# Nanobody substitutions against a Clostridium LpdD-like protein

The target is the LpdD-like chaperone-like domain-containing protein from Clostridium.

Target sequence: MIKIERCYKNINIKLEAIFVGDDLCAVVTGGDKPHVGAISVYSKEEGIKTISLKNHKDYIIGEIFINSIKDSFNGNISVSCGIHIDNISKEQIEDIYECCNKIFQESKVELYKVTTNLNEVEK

Starting nanobody, numbered sequentially along the chain: EVQLVESGGGLVQPGRSLTLSCAASGFTFSGKVMGWYRQAPGKQRELVAAIGNESTFYADSVKGRFTISRDNAKNSIYLQMNSLRPEDTALYYCAAARYYGRGELYWGQGTQVTVSS

Predicted structure:
């Protein structure tokens, strides 16, 4: 169970993730009206498959998340992504990507902490 | 085969400093999170610090005194331990997670740090 929430240049973004066995289920939300805009699933056999529900670029964020961690993962990864800002500017889009990258880098350390706790309990 | 080799432990007086090193081999080091753990006699092993590429974590008991760092070119992480206290006495382990989840955590042999006046 990891939760990371950061406010960057007045844009709030939250990542939550849980282990489902050796798989990971994640949710990335943010902006003025958080929602579900896209869902992506990753496996080593099939790669990334994405369903987008709106004409938003939410799938880009979810696929970035998967690509940032998949080389350190044996299991499947799912991510639901929905970040919404009314009348979003190009600058705000860039700020979202920067904030998400910072959160995704922090998530690697949090995943490590959870991983070590799981392995110590089994020992 | 993943190998982690710690060095730099020793006996030091309270208030002094010590640097631990961990050299890693047998996996792609860049991009992986690594950490330092410690286990004092009669205590459970605890995470002291962890480092990714751009993120760090420190246990509350060591914040402001210990600094973790990495050198991807040397496949190594380091722990700078300043203002050492007797309660820092423990066997210090380097640990790597090749994969997140169960069954992919690797440990070094440990290096002893003893802080005594």
């Amino acid at each position: 169970m990891i939760k990371i929430e950061r406010c960057y240049k007045n844009i709030n973004i939250k990542l939550e993730a849980i282990f489902v066995g050796d798989d990971l289920c994640a949710v990335v939300t943010g902006g003025d009206k958080p929602h579900v805009g896209a869902i992506s699933v990753y496996s080593k056999e099939e790669g990334i498959k994405t369903i987008s529900l709106k004409n938003h670029k939410d799938y880009i964020i979810g696929e970035i998340f998967i690509n940032s961690i998949k080389d350190s993962f044996n299991g499947n990864i799912s991510v639901s992504c929905g970040i919404h800002i009314d009348n979003i500017s190009k600058e705000q889009i860039e700020d979202i990507y920067e904030c998400c990258n910072k959160i995704f880098q922090e998530s690697k350390v949090e995943l490590y902490k959870v991983t070590t706790n799981l392995n110590e309990v089994e020992k | 085969e993943v190998q982690l080799v710690e060095s730099g432990g020793g006996l030091v007086q309270p208030g002094r400093s010590l640097t631990l090193s961990c050299a890693a081999s047998g996996f792609t080091f860049s991009g992986k999170v690594m950490g330092w753990y410690r286990q004092a006699p009669g205590k459970q092993r605890e995470l002291v610090a962890a480092i990714g590429n751009e993120s760090t974590f420190y246990a509350d008991s060591v914040k402001g005194r210990f600094t973790i760092s990495r050198d991807n070119a040397k496949n190594s992480i380091y722990l700078q331990m300043n203002s050492l206290r007797p309660e820092d006495t423990a066997l210090y382990y380097c640990a790597a997670a090749r994969y997140y989840g169960r069954g992919e955590l690797y440990w070094g042999q440990g290096t002893q740090v003893t802080v005594s006046s």

All structures and binding outcomes here are computed predictions rather than measurements.

1. The first mutant is K32Y+N53T. Binder K32, in CDR1, hydrogen bonds to target S72 and the D71 backbone, while binder N53, in CDR2, only grazes target Q105. The predicted result is a large loss of binding relative to the starting design. No reliable bound pose emerges. Tyrosine may be unable to replace the flexible lysine's hydrogen bonds, but the two substitutions cannot be judged separately.

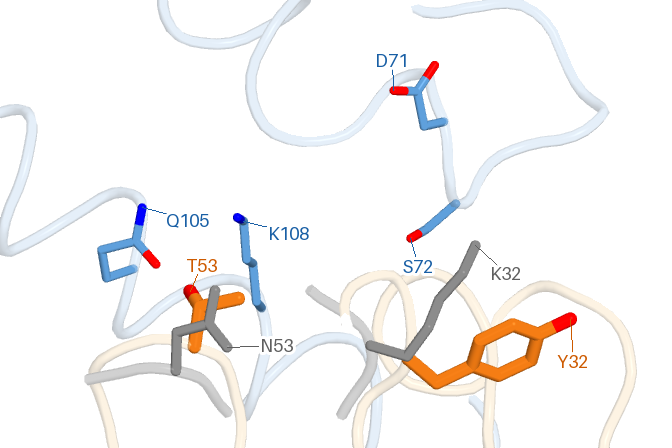
K32Y+N53T overlaid on the starting pose, with old side chains gray, new ones orange, and target D71, S72, Q105 and K108 blue. Each close-up shows one of several predicted models, with close polar atoms joined by dashes; the text goes by what most predictions agree on, which may be fewer bonds.

2. Y100I+G101Q changes CDR3. Binder Y100 lies against target F19, S72, F73, K108, L111 and Y112 and hydrogen bonds to the S72 and K108 backbones. The binder's G101 backbone bonds to target T115 and N119. With this pair applied, binding is expected to drop sharply. The complex becomes uncertain, plausibly because isoleucine cannot fill the ring's space, though glutamine could also crowd the loop.

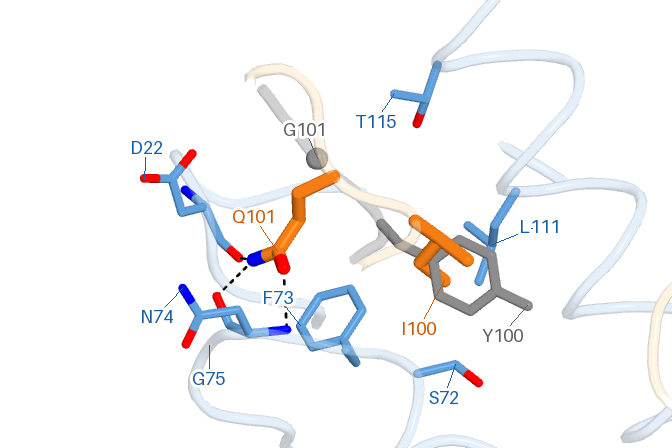
Y100I+G101Q with target D22, S72, F73, L111 and T115.

3. V33Y replaces a CDR1 valine that rests on target helix residues K108, V109 and Y112. When it is introduced, predicted binding is greatly weakened. The nanobody has no convincing placement, which suggests too little room for a ring against this helix.

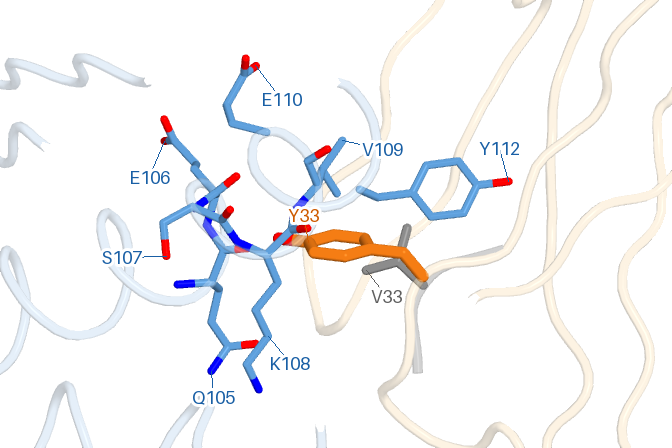
V33Y on the starting pose, with target Q105, K108, V109 and Y112.

4. V33N puts a similarly sized polar residue against the same target patch. It is worth a look, because it badly impairs modelled binding. Again no dependable pose forms. Taken with V33Y, this implies that the position needs to be both compact and nonpolar.

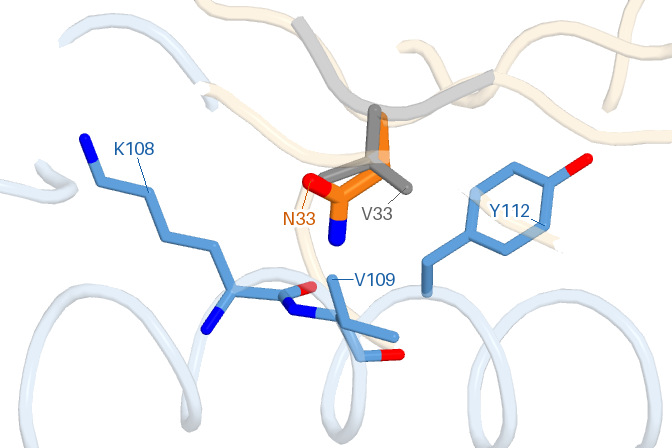
V33N on the starting pose, with target K108, V109 and Y112.

5. F57Y+L105F is also made from the starting design, where CDR2 F57 contacts target K113 and CDR3 L105 contacts target T116 and N119. This mutant is predicted to bind more tightly and becomes the best design so far. Binder Y57 keeps the same partner, while F105 additionally reaches target Y112 and T115. Nearby, binder N53 replaces E54 and S55 in engaging target Q105, and binder K32 loses its bond to target D71. Broader coverage of the helix by the new ring is a likely reason, although neither substitution is tested alone.

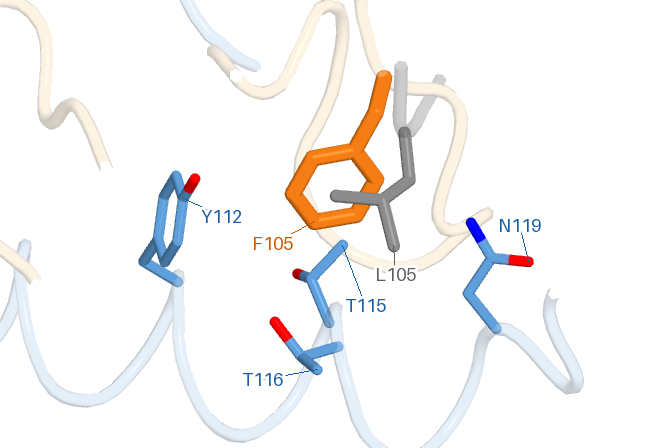
L105F with target Y112, T115, T116 and N119.

6. Y99D removes a CDR3 ring that leans on the target loop at S72, F73 and N74. The computed result is a gain in binding over the best design so far, and it is carried forward. Aspartate still contacts target F73 and N74, and now hydrogen bonds to both the backbone and side chain of N74. Binder K32 regains its bond to target D71, and the backbone bond to target T115 passes from binder G101 to Y100. This loop seems to reward a short hydrogen bond acceptor more than aromatic bulk.

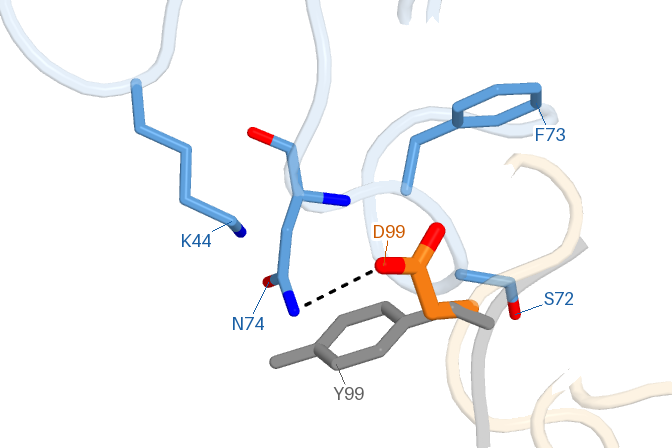
Y99D with target K44, S72, F73 and N74.

7. E104K reverses the charge of a CDR3 residue that only brushes target T115. If it is applied, binding is expected to stay about flat, so E104 is retained. The lysine merely skims target T115, N119 and E122, and probably sits too far out for its charge to matter.

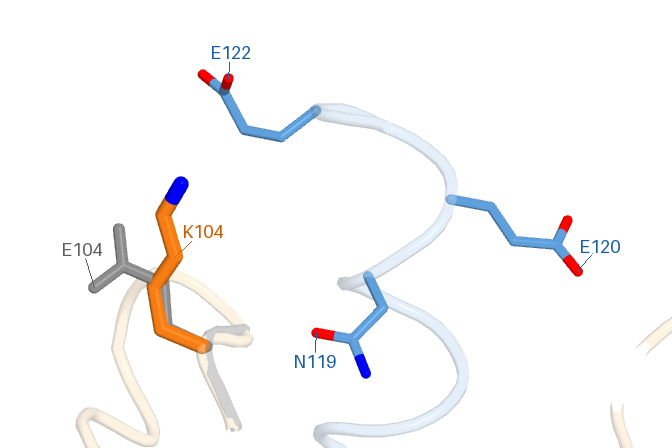
E104K with target N119, E120 and E122.

8. A97F enlarges a CDR3 alanine that sits against target Y112. When it enters the best design so far, predicted binding is severely weakened. There is no trustworthy pose to inspect, but a rigid phenyl ring may not fit beside the target's tyrosine.

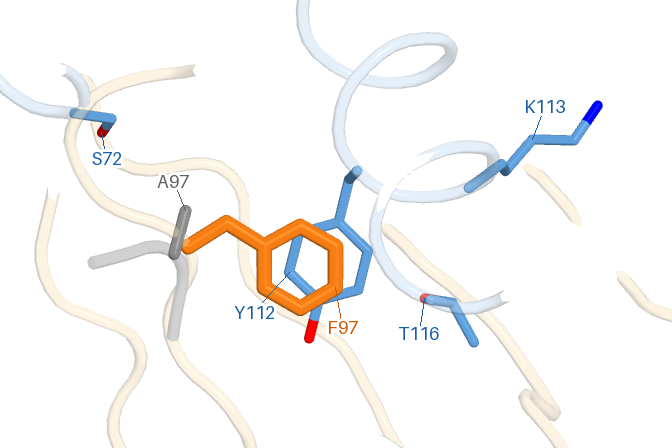
A97F on the earlier pose, with target S72, Y112, K113 and T116.

9. Y100K+G101R adds positive charge to CDR3. Binder Y100 is nestled among target F19, F73, L111 and Y112, while binder G101 now lightly touches target F19, G21, D22 and F73. The pair deserves attention because it greatly impairs modelled binding. No clear complex results. Burying charge among nonpolar residues is probably costly, and the target's acidic D22 apparently offers no rescue.

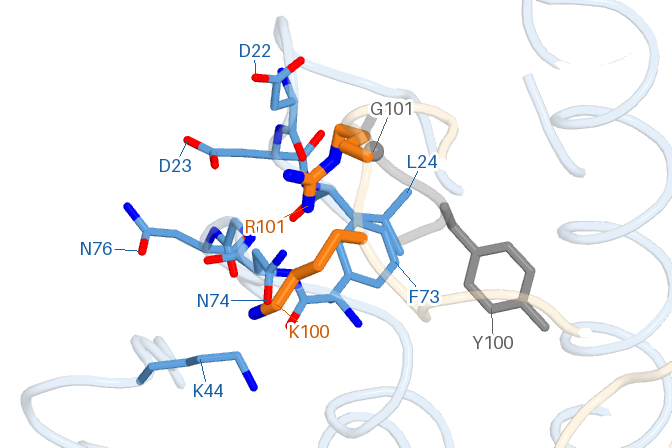
Y100K+G101R on the earlier pose, with target D22, D23, L24, F73 and N74.

10. A97S adds just a hydroxyl to the binder alanine facing target Y112. This mutant is predicted to bind far less tightly than the best design so far. Its placement is unresolved, and bulk is an unlikely cause. More plausibly, the hydroxyl gives up water without finding a partner.

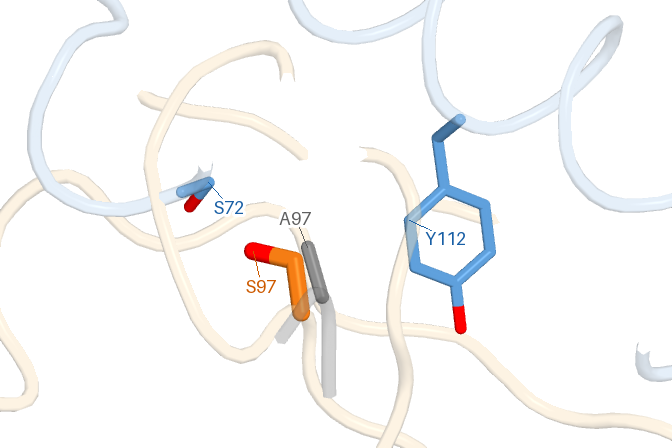
A97S on the earlier pose, with target S72 and Y112.

11. V33P+G101R alters the binder valine on target K108, V109 and Y112, along with the glycine near target F19 and F73. The predicted result is a large loss of binding. No credible pose remains. Proline could distort the CDR1 backbone and arginine could overfill the glycine's space, so either might be responsible.

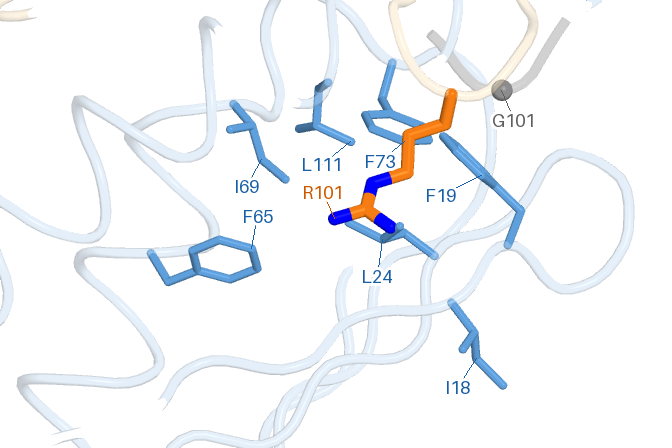
G101R on the earlier pose, with target F19, L24, F73 and L111.

12. K32Y+Y100F replaces the binder lysine that bonds to target D71 and S72, and strips the hydroxyl from binder Y100, whose side chain bonds to the target K108 backbone. With both applied, binding is expected to fall steeply. The pose is unreliable even with the ring preserved. The hydroxyl may matter, but K32Y also appears in mutant 1 and could explain the loss by itself.

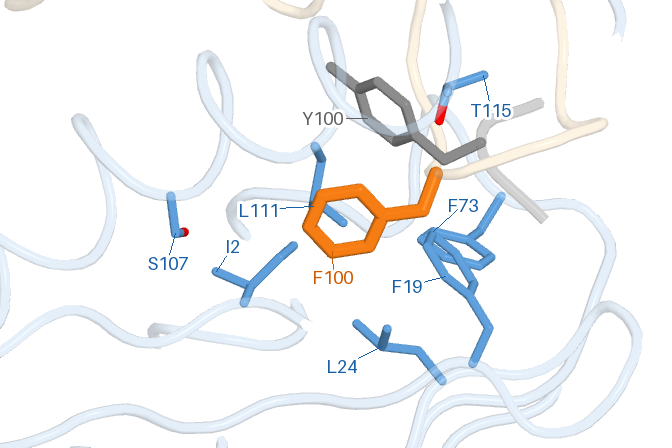
Y100F on the earlier pose, with target F19, F73, L111 and T115.

13. S55A+A97I changes CDR2 S55, now against target V109, and CDR3 A97, against target Y112. When the pair is introduced, predicted binding improves, and both are carried forward. Binder A55 contacts target E106, and binder I97 spans target Y112 and S72. The gain comes despite binder K32 losing its bond to target D71. Isoleucine plausibly adds nonpolar contact without phenylalanine's bulk or serine's polarity, but S55A may account for some or all of the benefit.

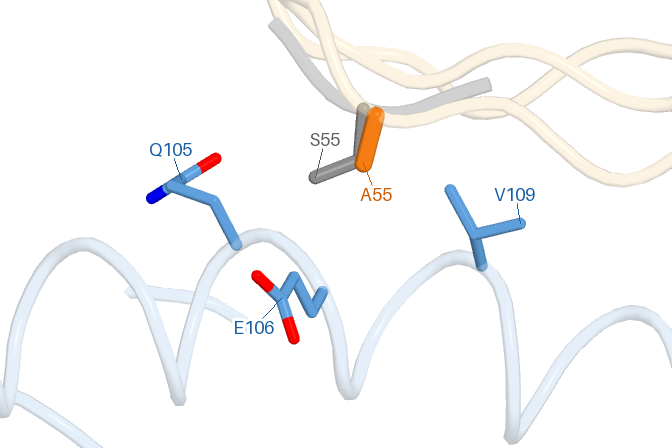
S55A with target Q105, E106 and V109.

14. G35N+Y100M changes two binder neighbours of target Y112. G35 in CDR1 bonds to it through the backbone, and Y100 lies against it and target F73, K108 and L111. This one is worth examining because it sharply reduces computed binding. No well-defined complex is found. Asparagine may intrude on the target tyrosine's space, while methionine lacks both the ring and the hydroxyl it replaces.

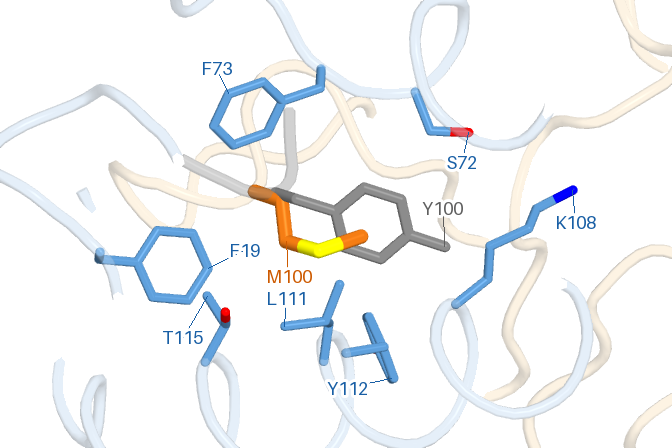
Y100M with target F19, S72, F73, K108, L111 and Y112.

15. D99H+G103L replaces the binder aspartate bonded to target N74 and a CDR3 glycine whose backbone bonds to target T115. The mutant is predicted to bind much less tightly than the best design so far. It cannot be placed with confidence. Histidine may not reproduce the aspartate's hydrogen bonds, and leucine may crowd the target helix.

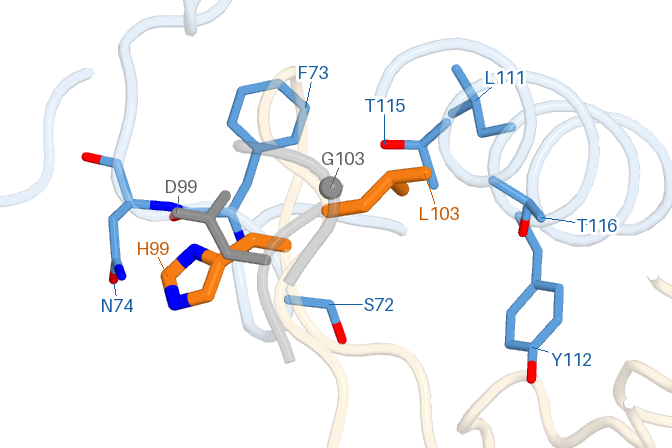
D99H+G103L on the earlier pose, with target F73, N74, Y112 and T115.

16. D99N+G103A makes smaller changes at the same binder positions, facing target N74 and T115. The predicted result is a loss of binding, milder than the previous one, and neither is kept. Binder N99 holds the bond to the target N74 backbone but loses the one to its side chain. Binder A103 touches target L118 and N119, while binder residues 100 and 103 both lose their backbone bonds to target T115. The added packing apparently fails to repay the missing hydrogen bonds.

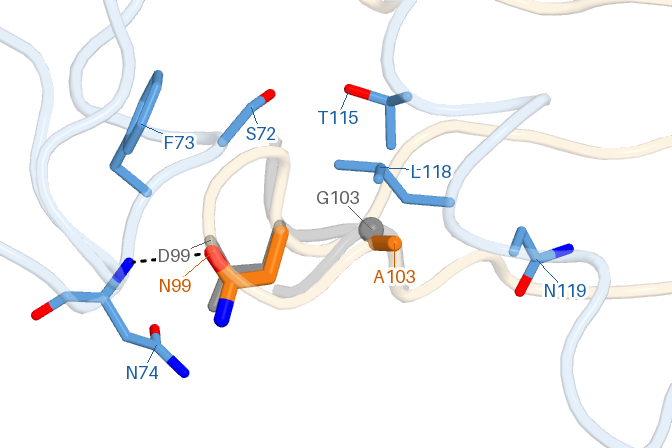
D99N+G103A with target N74, T115, L118 and N119.

The best design overall is mutant 13, which carries S55A+F57Y+A97I+Y99D+L105F. It has a confidently modelled interface and is predicted to bind far better than the starting nanobody.

Final sequence: EVQLVESGGGLVQPGRSLTLSCAASGFTFSGKVMGWYRQAPGKQRELVAAIGNEATYYADSVKGRFTISRDNAKNSIYLQMNSLRPEDTALYYCAAIRDYGRGEFYWGQGTQVTVSS

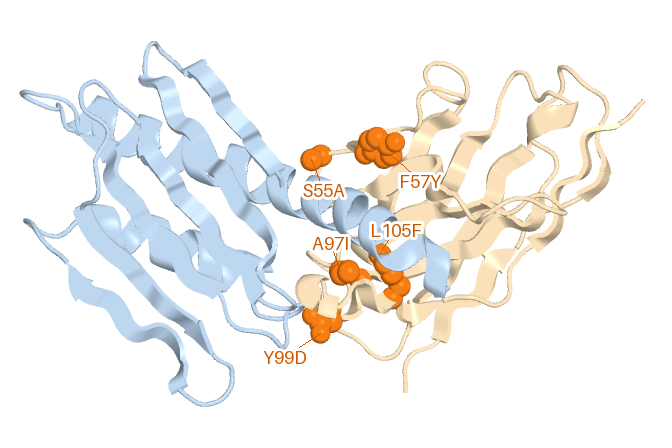
The final complex, with the target pale blue, the binder pale orange, and side chains that differ from the start as orange spheres.

The predictions favor a binder that closely surrounds target Y112. Binder V33, Y37, L47, A50, I97, Y100 and F105 supply the packing, and the G35 and A95 backbones add hydrogen bonds. Position 33 does best with compact, nonpolar valine, and 97 with an aliphatic side chain. I97 and F105 belong to winning pairs, so they share credit with A55 and Y57 respectively.

At the target's S72 to N74 loop, the predictions favor hydrogen bonding, most clearly from aspartate at binder position 99. Binder Y100 bridges that loop and the helix and is best kept, as are K32 and the glycines at 35, 101 and 103, although these are only ever changed in pairs. The clearest things to avoid are aromatic or polar side chains at binder positions 33 and 97, while reversing the charge at 104 brings no predicted benefit.